# A minibinder against archaeal photosystem reaction center subunit H

The target was an archaeal protein annotated as photosystem reaction center subunit H, possibly a single domain of it, and the binder had 88 residues. All structures and binding effects described here were computed, not measured.

Target sequence: MIKMLDEISRFSNMQVYTNQGVQLGTVENVVLDVTNSKVDALYISGTNPILVEDSVNLNVPYRWIQAVGDIIILKYFPGKVALKKETEEKVEEE

Starting binder: SREFEELMSALRRVFGSNVLVQVSLDGDYLRFTVRDLETKRPMLRIILRVKGLSDEEVLRHLREAVEKFGREYGGSAEELVNIYIDPN

In silico complex, binder last:
């Protein structure tokens, strides 16, 4: 299995934490940028309602990842995410 | 790699946009699931027996299955389409 497919497979079901050690949720899928042949974002489910209003699923930009091991740690996460109606599933930067 | 870029190119041609993907390995079988980015609906799942295959062969089979989906469904499906591949 090639490095990219293996990496995507590893991300599945990994827990994601903020840089403050708060659990954000679990990776369900990745978003592929099919134009640039790279991972664009992580699609996070089971999100923590303390951080994410109504526990909606989120796309977290791949560039926000600080570290990947047994868990994923983000460089940055806004303190609380309130998404608009019809659910905007991408986390906006401040 | 070139093989990975060809798979990405096929996904772009067939789906017309970025996609949600899940990849898993269960025994000898790789599951490659494609969901629509906006609706989150699963559209295509490729179940490929990878035993004895090189990485290049795995990617080629995935690309061919994506292309088959494109030909048969025009890049969209109301229900999840499963494509099973056992290249023995």
């Amino acid at each position: 299995m090639i490095k990219m497919l293996d990496e995507i497979s590893r991300f599945s079901n990994m827990q994601v934490y903020t840089n403050q050690g708060v659990q954000l949720g679990t990776v369900e899928n990745v978003v592929l940028d099919v134009t640039n042949s790279k991972v664009d974002a992580l699609y996070i489910s089971g999100t923590n309602p303390i951080l994410v209003e109504d526990s909606v699923n989120l796309n977290v930009p791949y560039r926000w990842i600080q570290a990947v091991g047994d868990i994923i740690i983000l460089k940055y996460f806004p303190g609380k995410v309130a998404l608009k109606k019809e659910t905007e599933e991408k986390v906006e930067e401040e | 790699s070139r093989e990975f870029e060809e798979l990405m190119s096929a996904l772009r041609r067939v789906f017309g946009s970025n996609v949600l993907v899940q990849v898993s390995l269960d025994g000898d079988y790789l599951r490659f699931t494609v969901r629509d980015l906006e609706t989150k609906r699963p559209m295509l799942r490729i179940i490929l027996r990878v035993k004895g295959l090189s990485d290049e062969e795995v990617l080629r089979h995935l690309r061919e299955a994506v292309e088959k989906f494109g030909r048969e469904y025009g890049g969209s499906a109301e229900e999840l389409v499963n494509i099973y591949i056992d290249p023995n």

The starting design laid its first strand alongside the target's, with backbone hydrogen bonds from binder V19 to target L32 and from binder V21 to target V30. Its first helix covered target L32, V34 and S37, while its second helix met the target's N-terminus. Mutations below are always in the binder.

## Trial 1

R12→D, V23→A and D55→S were tried together. R12 had rested on target V34, V23 on I8 and S9, and D55 on M1 and I2. The predicted loss was large, and no reliable pose emerged. Shortening all three side chains may have stripped away too much contact surface.

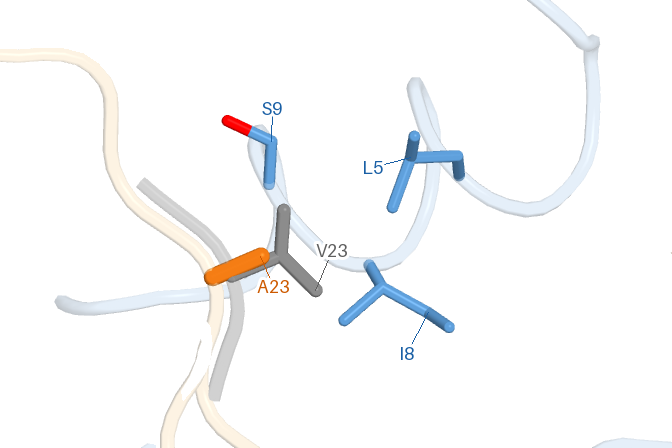
V23→A beside target L5, I8 and S9, with the old side chain gray, the new one orange and target residues blue. These views use one predicted model apiece and draw its polar contacts as dashes; the text goes by what most predictions agree on, which may be fewer bonds.

## Trial 2

R12→L and V23→F again changed the residues facing target V34 and I8/S9. The pair was predicted to destabilize the complex severely, leaving the binder's placement uncertain. Phenylalanine may have crowded the target helix, though the missing arginine could also have mattered.

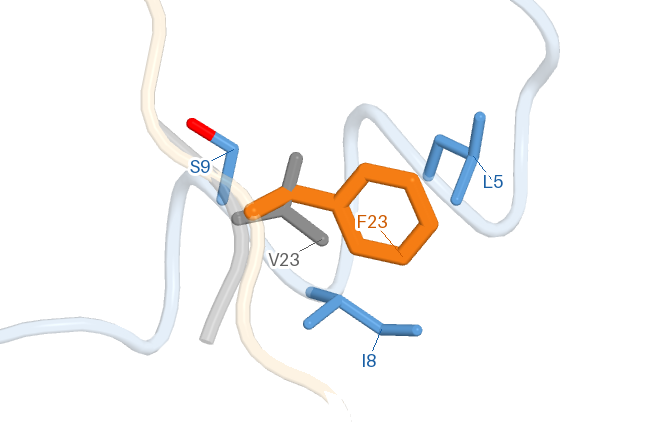
V23→F laid onto the earlier pose, near target L5, I8 and S9.

## Trial 3

V21→I altered a strand residue touching target L32, and L30→Q one touching M1. By the model, this variant was much less likely to bind. I21 kept valine's contacts, but Q30 found no stable partner and binder M8 left target V34. A polar group at a hydrophobic position was one plausible cost.

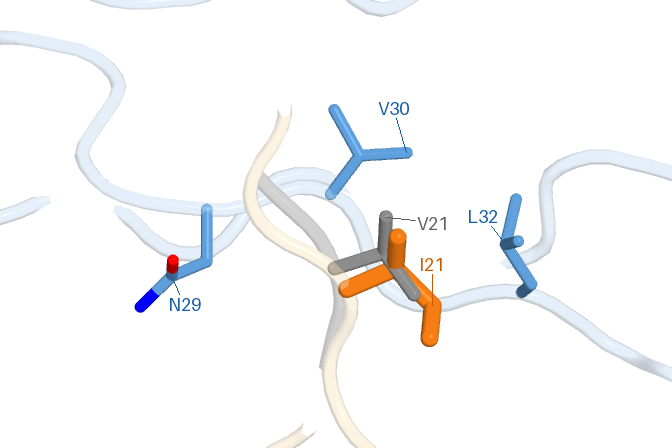
V21→I with target N29, V30 and L32.

## Trial 4

R35→W replaced a salt bridge to target E28 and a hydrogen bond to N29, while D55→W replaced the contact with M1 and I2. The predicted effect was negative. W55 reached target D6, E7 and I8, but W35 held nothing steadily and binder L59 lost I2. The new surface apparently did not repay the lost interactions.

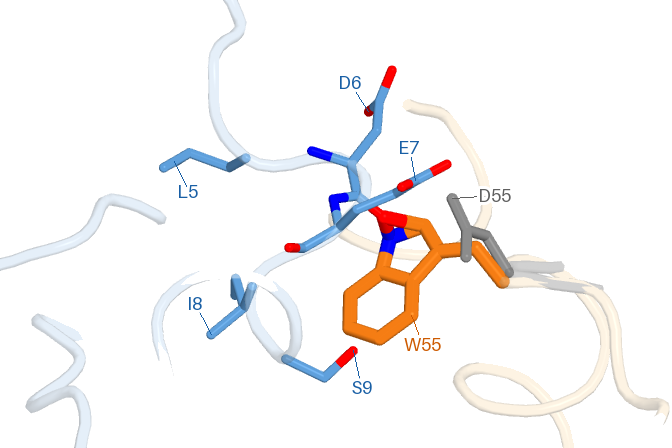
D55→W near target L5 through S9, with the old binder laid onto the new pose.

## Trial 5

V21→Y, L37→F and D55→F put aromatics where the binder had touched target L32, V31 and M1/I2, respectively. A large predicted loss followed, with no convincing docked arrangement. A tyrosine in the paired strand might have held the backbones apart, but it was not tested alone.

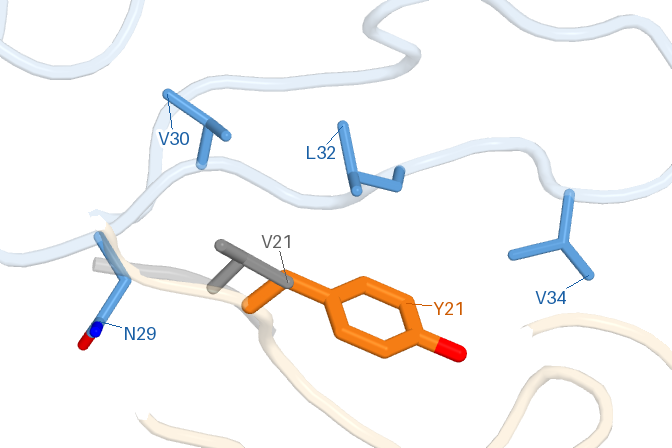
V21→Y laid onto the earlier pose, beside target V30, L32 and V34.

## Trial 6

This trial combined F4→S, V19→M and K40→N. F4 had nestled among target I2, M4 and S37, V19 had paired with L32, and K40 had leaned on Y43. The predicted effect was strongly negative. S4 only grazed M4, M19 touched V34 without the backbone bond, and N40 had no lasting contact. Both hydrophobic cover and strand pairing seemed to suffer.

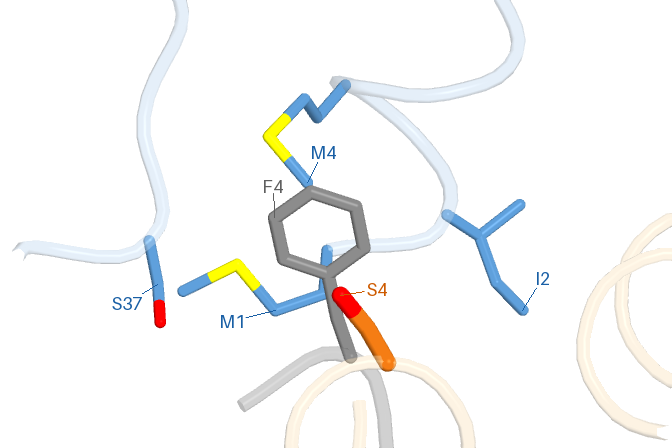
F4→S among target M1, I2, M4 and S37.

## Trial 7

F4→T and K40→M revisited the ring contacting target I2, M4 and S37 and the lysine against Y43. They were predicted to destabilize the complex. T4 scarcely reached M4 and M40 found no partner, although binder M8 picked up target M4. Like serine, threonine was probably too small to stand in for the ring.

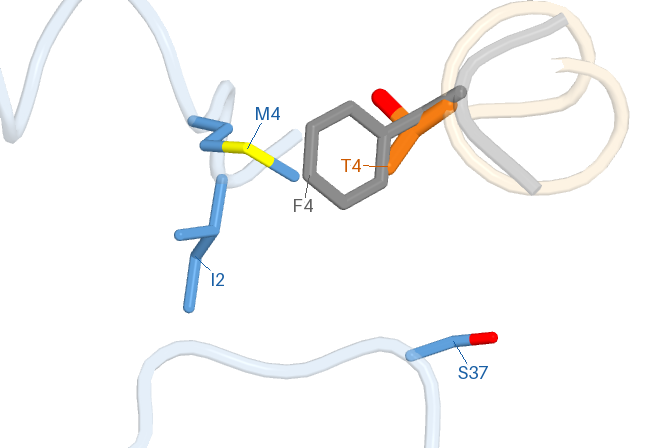
F4→T with target I2, M4 and S37.

## Trial 8

L11→I changed a helix residue against target V34, and L20→I a strand residue against N29 and Y43. The result was a predicted gain, and this became the running best. I11 stayed on V34 and I20 brushed V31, while binder V23 lost I8 and D55 lost I2.

The strand pairing had shifted by two residues: binder V21 now bonded to target L32, and V23 to V30. Isoleucine's β-branched side chain suits a strand and may have favored this register, though the two mutations were not separated.

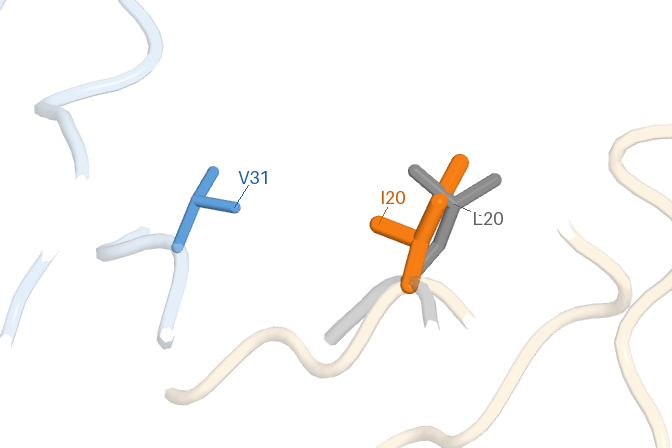
L20→I beside target V31, with the old binder laid onto the new pose.

## Trial 9

F32→P, D55→E and L59→V were made on the new running best. F32 had lightly touched target L32, D55 had met K3 and the like-charged D6, and L59 had rested on L5. The variant was less likely to bind, by the model. P32 lost contact, V59 hardly reached L5, and E55 touched L5 but stayed near D6. Proline, lacking a backbone NH, may have disturbed the binder's sheet.

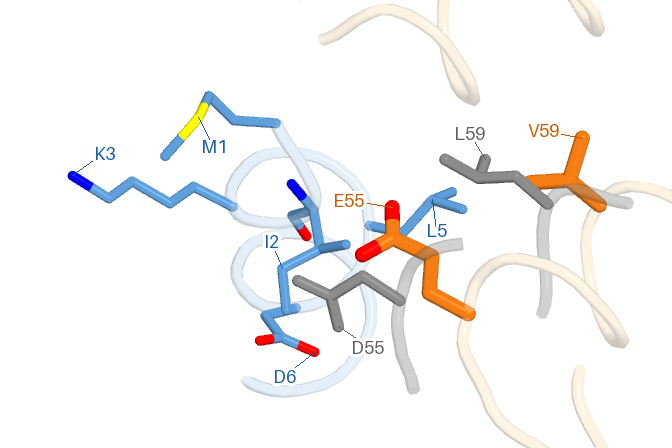
D55→E and L59→V near target M1 through D6.

## Trial 10

S1→N, V21→R and Q22→T changed residues contacting target I2, L32/V34 and N29, respectively. The predicted effect was strongly negative, and the pose was unresolved. Arginine would have brought bulk and charge to a hydrophobic patch, making it a reasonable suspect.

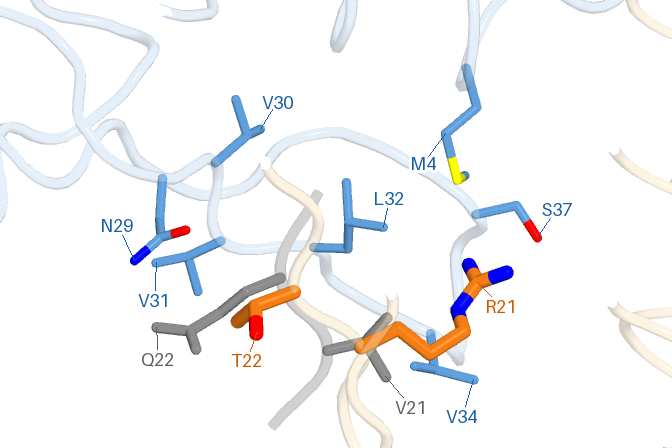
V21→R and Q22→T facing target N29 through L32, V34 and S37.

## Trial 11

I11→L reverted the residue on target V34, S17→N changed a loop residue skimming T35, and V21→A trimmed the side chain on L32 and V34. Predicted binding was essentially unchanged, so the running best stood. L11 held V34, N17 made a backbone hydrogen bond to T35, and A21 kept its pairing and contact with L32. Binder V19 reached V34, perhaps making up for the smaller alanine.

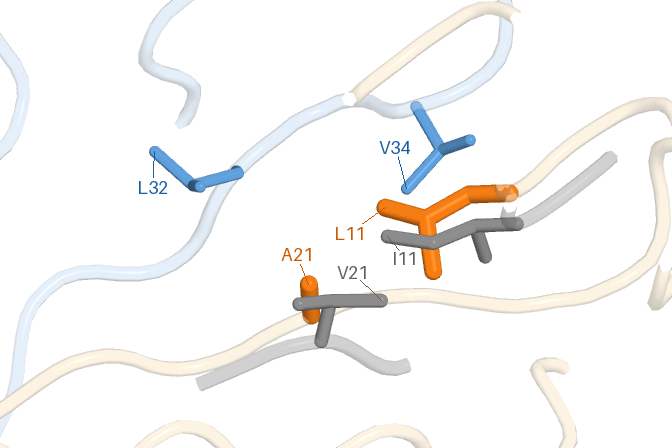
V21→A and I11→L beside target L32 and V34.

## Trial 12

Next came F4→I, V21→W and V23→S. F4 had touched target I2, L32 and S37, V21 had covered L32 and V34, and V23 had met L5 and L32. The model predicted severe destabilization and offered no dependable pose. Tryptophan probably overfilled its site while the other mutations thinned the hydrophobic contact.

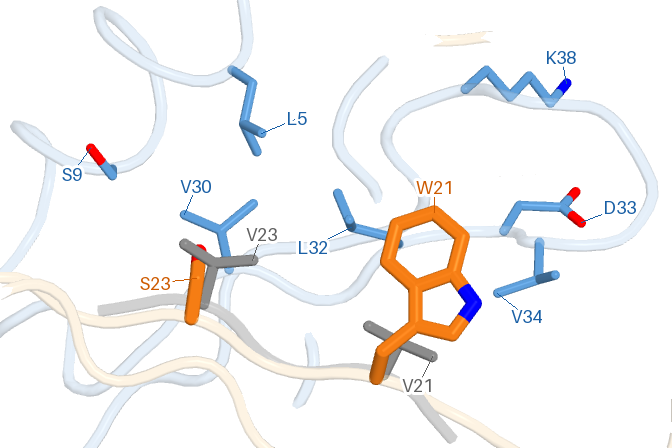
V23→S and V21→W laid onto the earlier pose, near target L5, V30, L32 and V34.

## Trial 13

M8→W replaced the methionine against target V34 and S37, and Q22→R the glutamine against N29. The predicted loss was large, and the binder could not be placed with confidence. A rigid indole may not fit where flexible methionine did, although arginine's share was unknown.

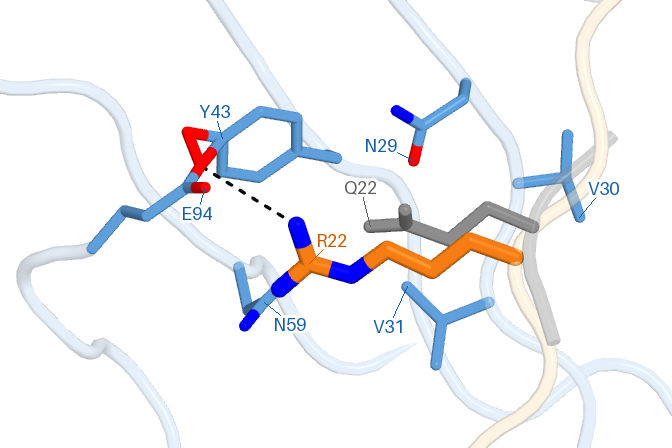
Q22→R near target N29, V31, Y43 and E94.

## Trial 14

E5→Q altered a hydrogen-bond partner of target S37. L25→M altered a residue lying against S9, with a backbone bond to S12. Together they were predicted to destabilize the complex. All those interactions survived, so the contacts did not explain the result.

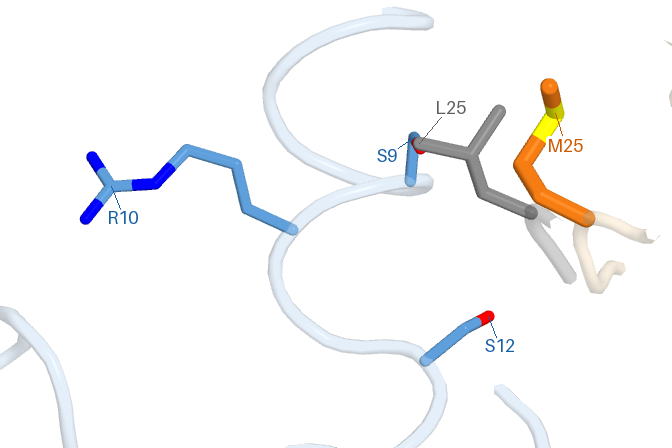
L25→M with target S9, R10 and S12.

## Trial 15

F4→Y, R12→M and V21→Y surrounded the target's L32/V34 patch. F4 had touched I2, L32 and S37, R12 had hydrogen-bonded to S37 and the V34 backbone, and V21 had covered L32 and V34. By the model, binding became far less likely, and no trustworthy pose remained. Methionine could not supply arginine's hydrogen bonds, and position 21 again received a bulky ring.

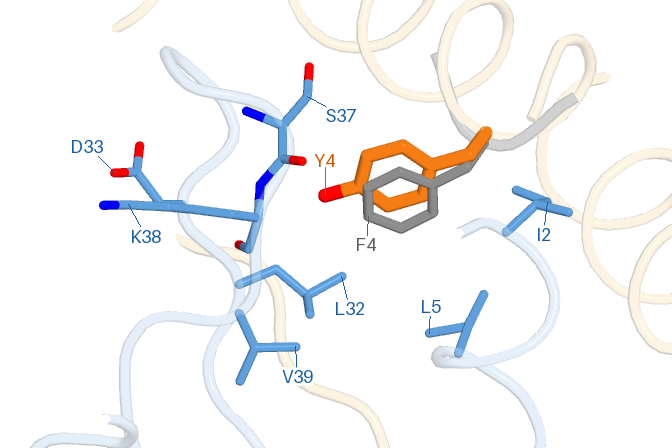
F4→Y laid onto the earlier pose, among target I2, L5, L32 and S37.

## Trial 16

S1→D, V21→A and D55→E changed residues touching target I2, L32/V34 and K3/D6, respectively. They were predicted to stabilize the complex and were carried into a new running best. D1 only skimmed I2, and A21 stayed paired with L32. E55 lay against K3 and L5 and hydrogen-bonded to the backbone of M4, L5 and D6. Binder V19 gained V34, I20 settled on V31 and S17 bonded to T35, while V23 left L32.

Glutamate's extra reach plausibly let it cap the start of the target helix, where exposed NH groups welcome a carboxylate. It had not formed those bonds in trial 9, however, so context mattered and it could not take sole credit.

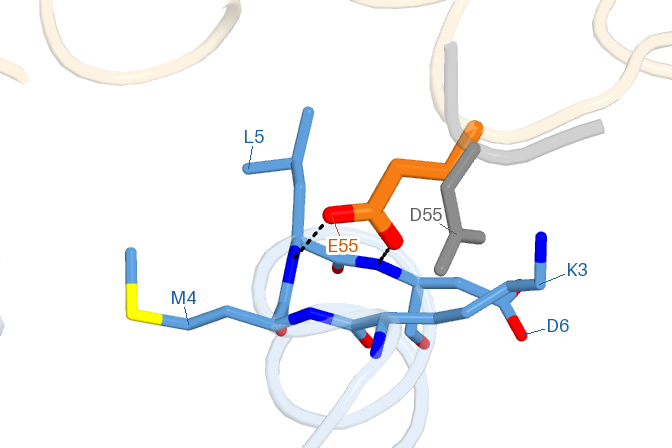
D55→E beside target K3, M4, L5 and D6.

## Trial 17

I20→S and L30→A shrank a residue resting on target V31 and another grazing L5 and S9. A large predicted loss resulted. S20 made only glancing contact with L32 and V34, and A30 had no stable partner. Binder Q22 lost its hydrogen bond to N29, V23 left L5 and F32 left L32, suggesting that the sheet had loosened against the target.

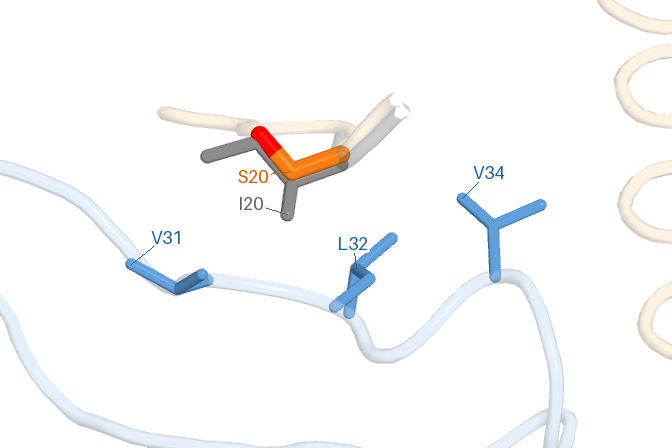
I20→S with target V31, L32 and V34.

## Trial 18

M8→S shortened the residue against target V34 and S37, and Q22→N the one hydrogen-bonded to N29. The predicted effect was strongly negative. S8 kept both neighbors and bonded to S37, but binder R12 lost its own bond there. N22 touched N29 without bonding, and binder V19 and I20 left V34 and V31. The shorter side chains probably gave too little cover and reach.

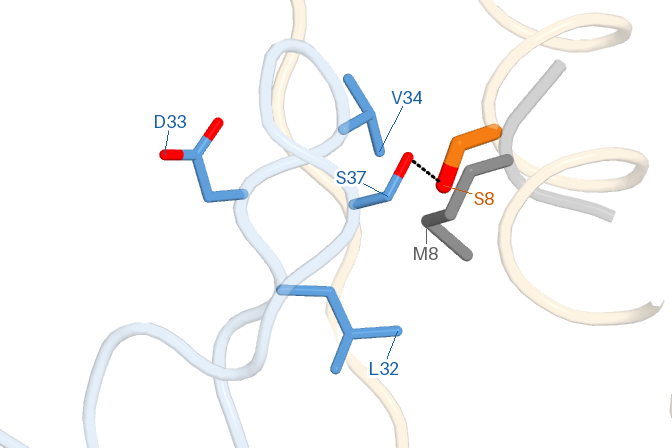
M8→S near target L32, D33, V34 and S37.

## Trial 19

D1→S, F4→T and L25→Y replaced a faint contact with target I2, the ring against M4, L32 and S37, and the leucine on S9. The variant was much less likely to bind, by the model, and the running best stood. S1 lost contact, T4 retained only M4, and Y25 added I8. Binder R12 also lost its bond to S37. As in trial 7, losing the ring was a likely cost.

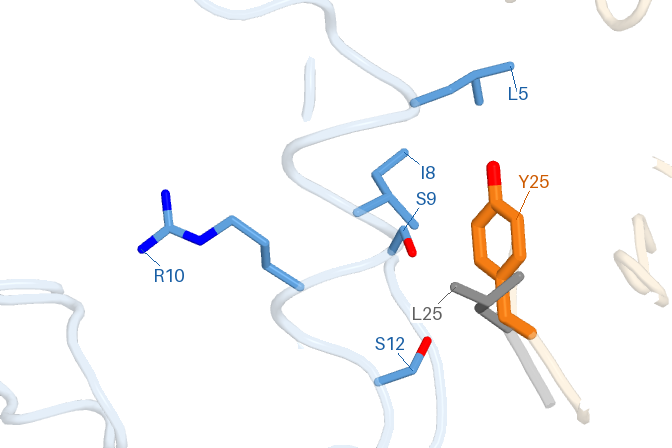
L25→Y beside target L5, I8, S9 and S12.

## What this target wants

The best design overall came from trial 16. It carried S1→D, L11→I, L20→I, V21→A and D55→E, had a confidently modelled interface, and was predicted to bind far better than the start.

Final binder: DREFEELMSAIRRVFGSNVIAQVSLDGDYLRFTVRDLETKRPMLRIILRVKGLSEEEVLRHLREAVEKFGREYGGSAEELVNIYIDPN

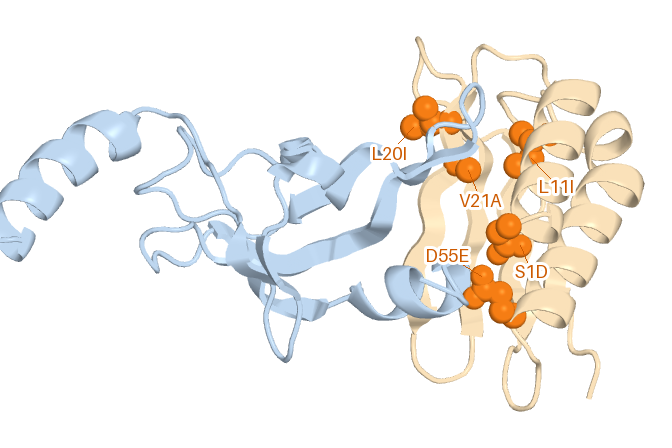
The final complex, with the target pale blue, the binder pale orange and side chains that differ from the start as orange spheres.

The predictions favored a binder strand paired with target V30 and L32, with a small residue at binder position 21, valine at 23 and isoleucine at 20 against target V31. The target's L32/V34 patch suited hydrophobic cover from binder F4, M8, I11 and V19, while target L5 was met by binder V23 and L59. Around the edge, the favored polar groups were binder R12 bonding to target V34 and S37, Q22 reaching N29, and E55 at the start of the target helix.

The predictions disfavored variants with bulky or charged residues at binder position 21, small polar ones at 4, 8 or 20, proline at 32, or any tested replacement of R12. Because every trial combined mutations, these single-position preferences remain inferences.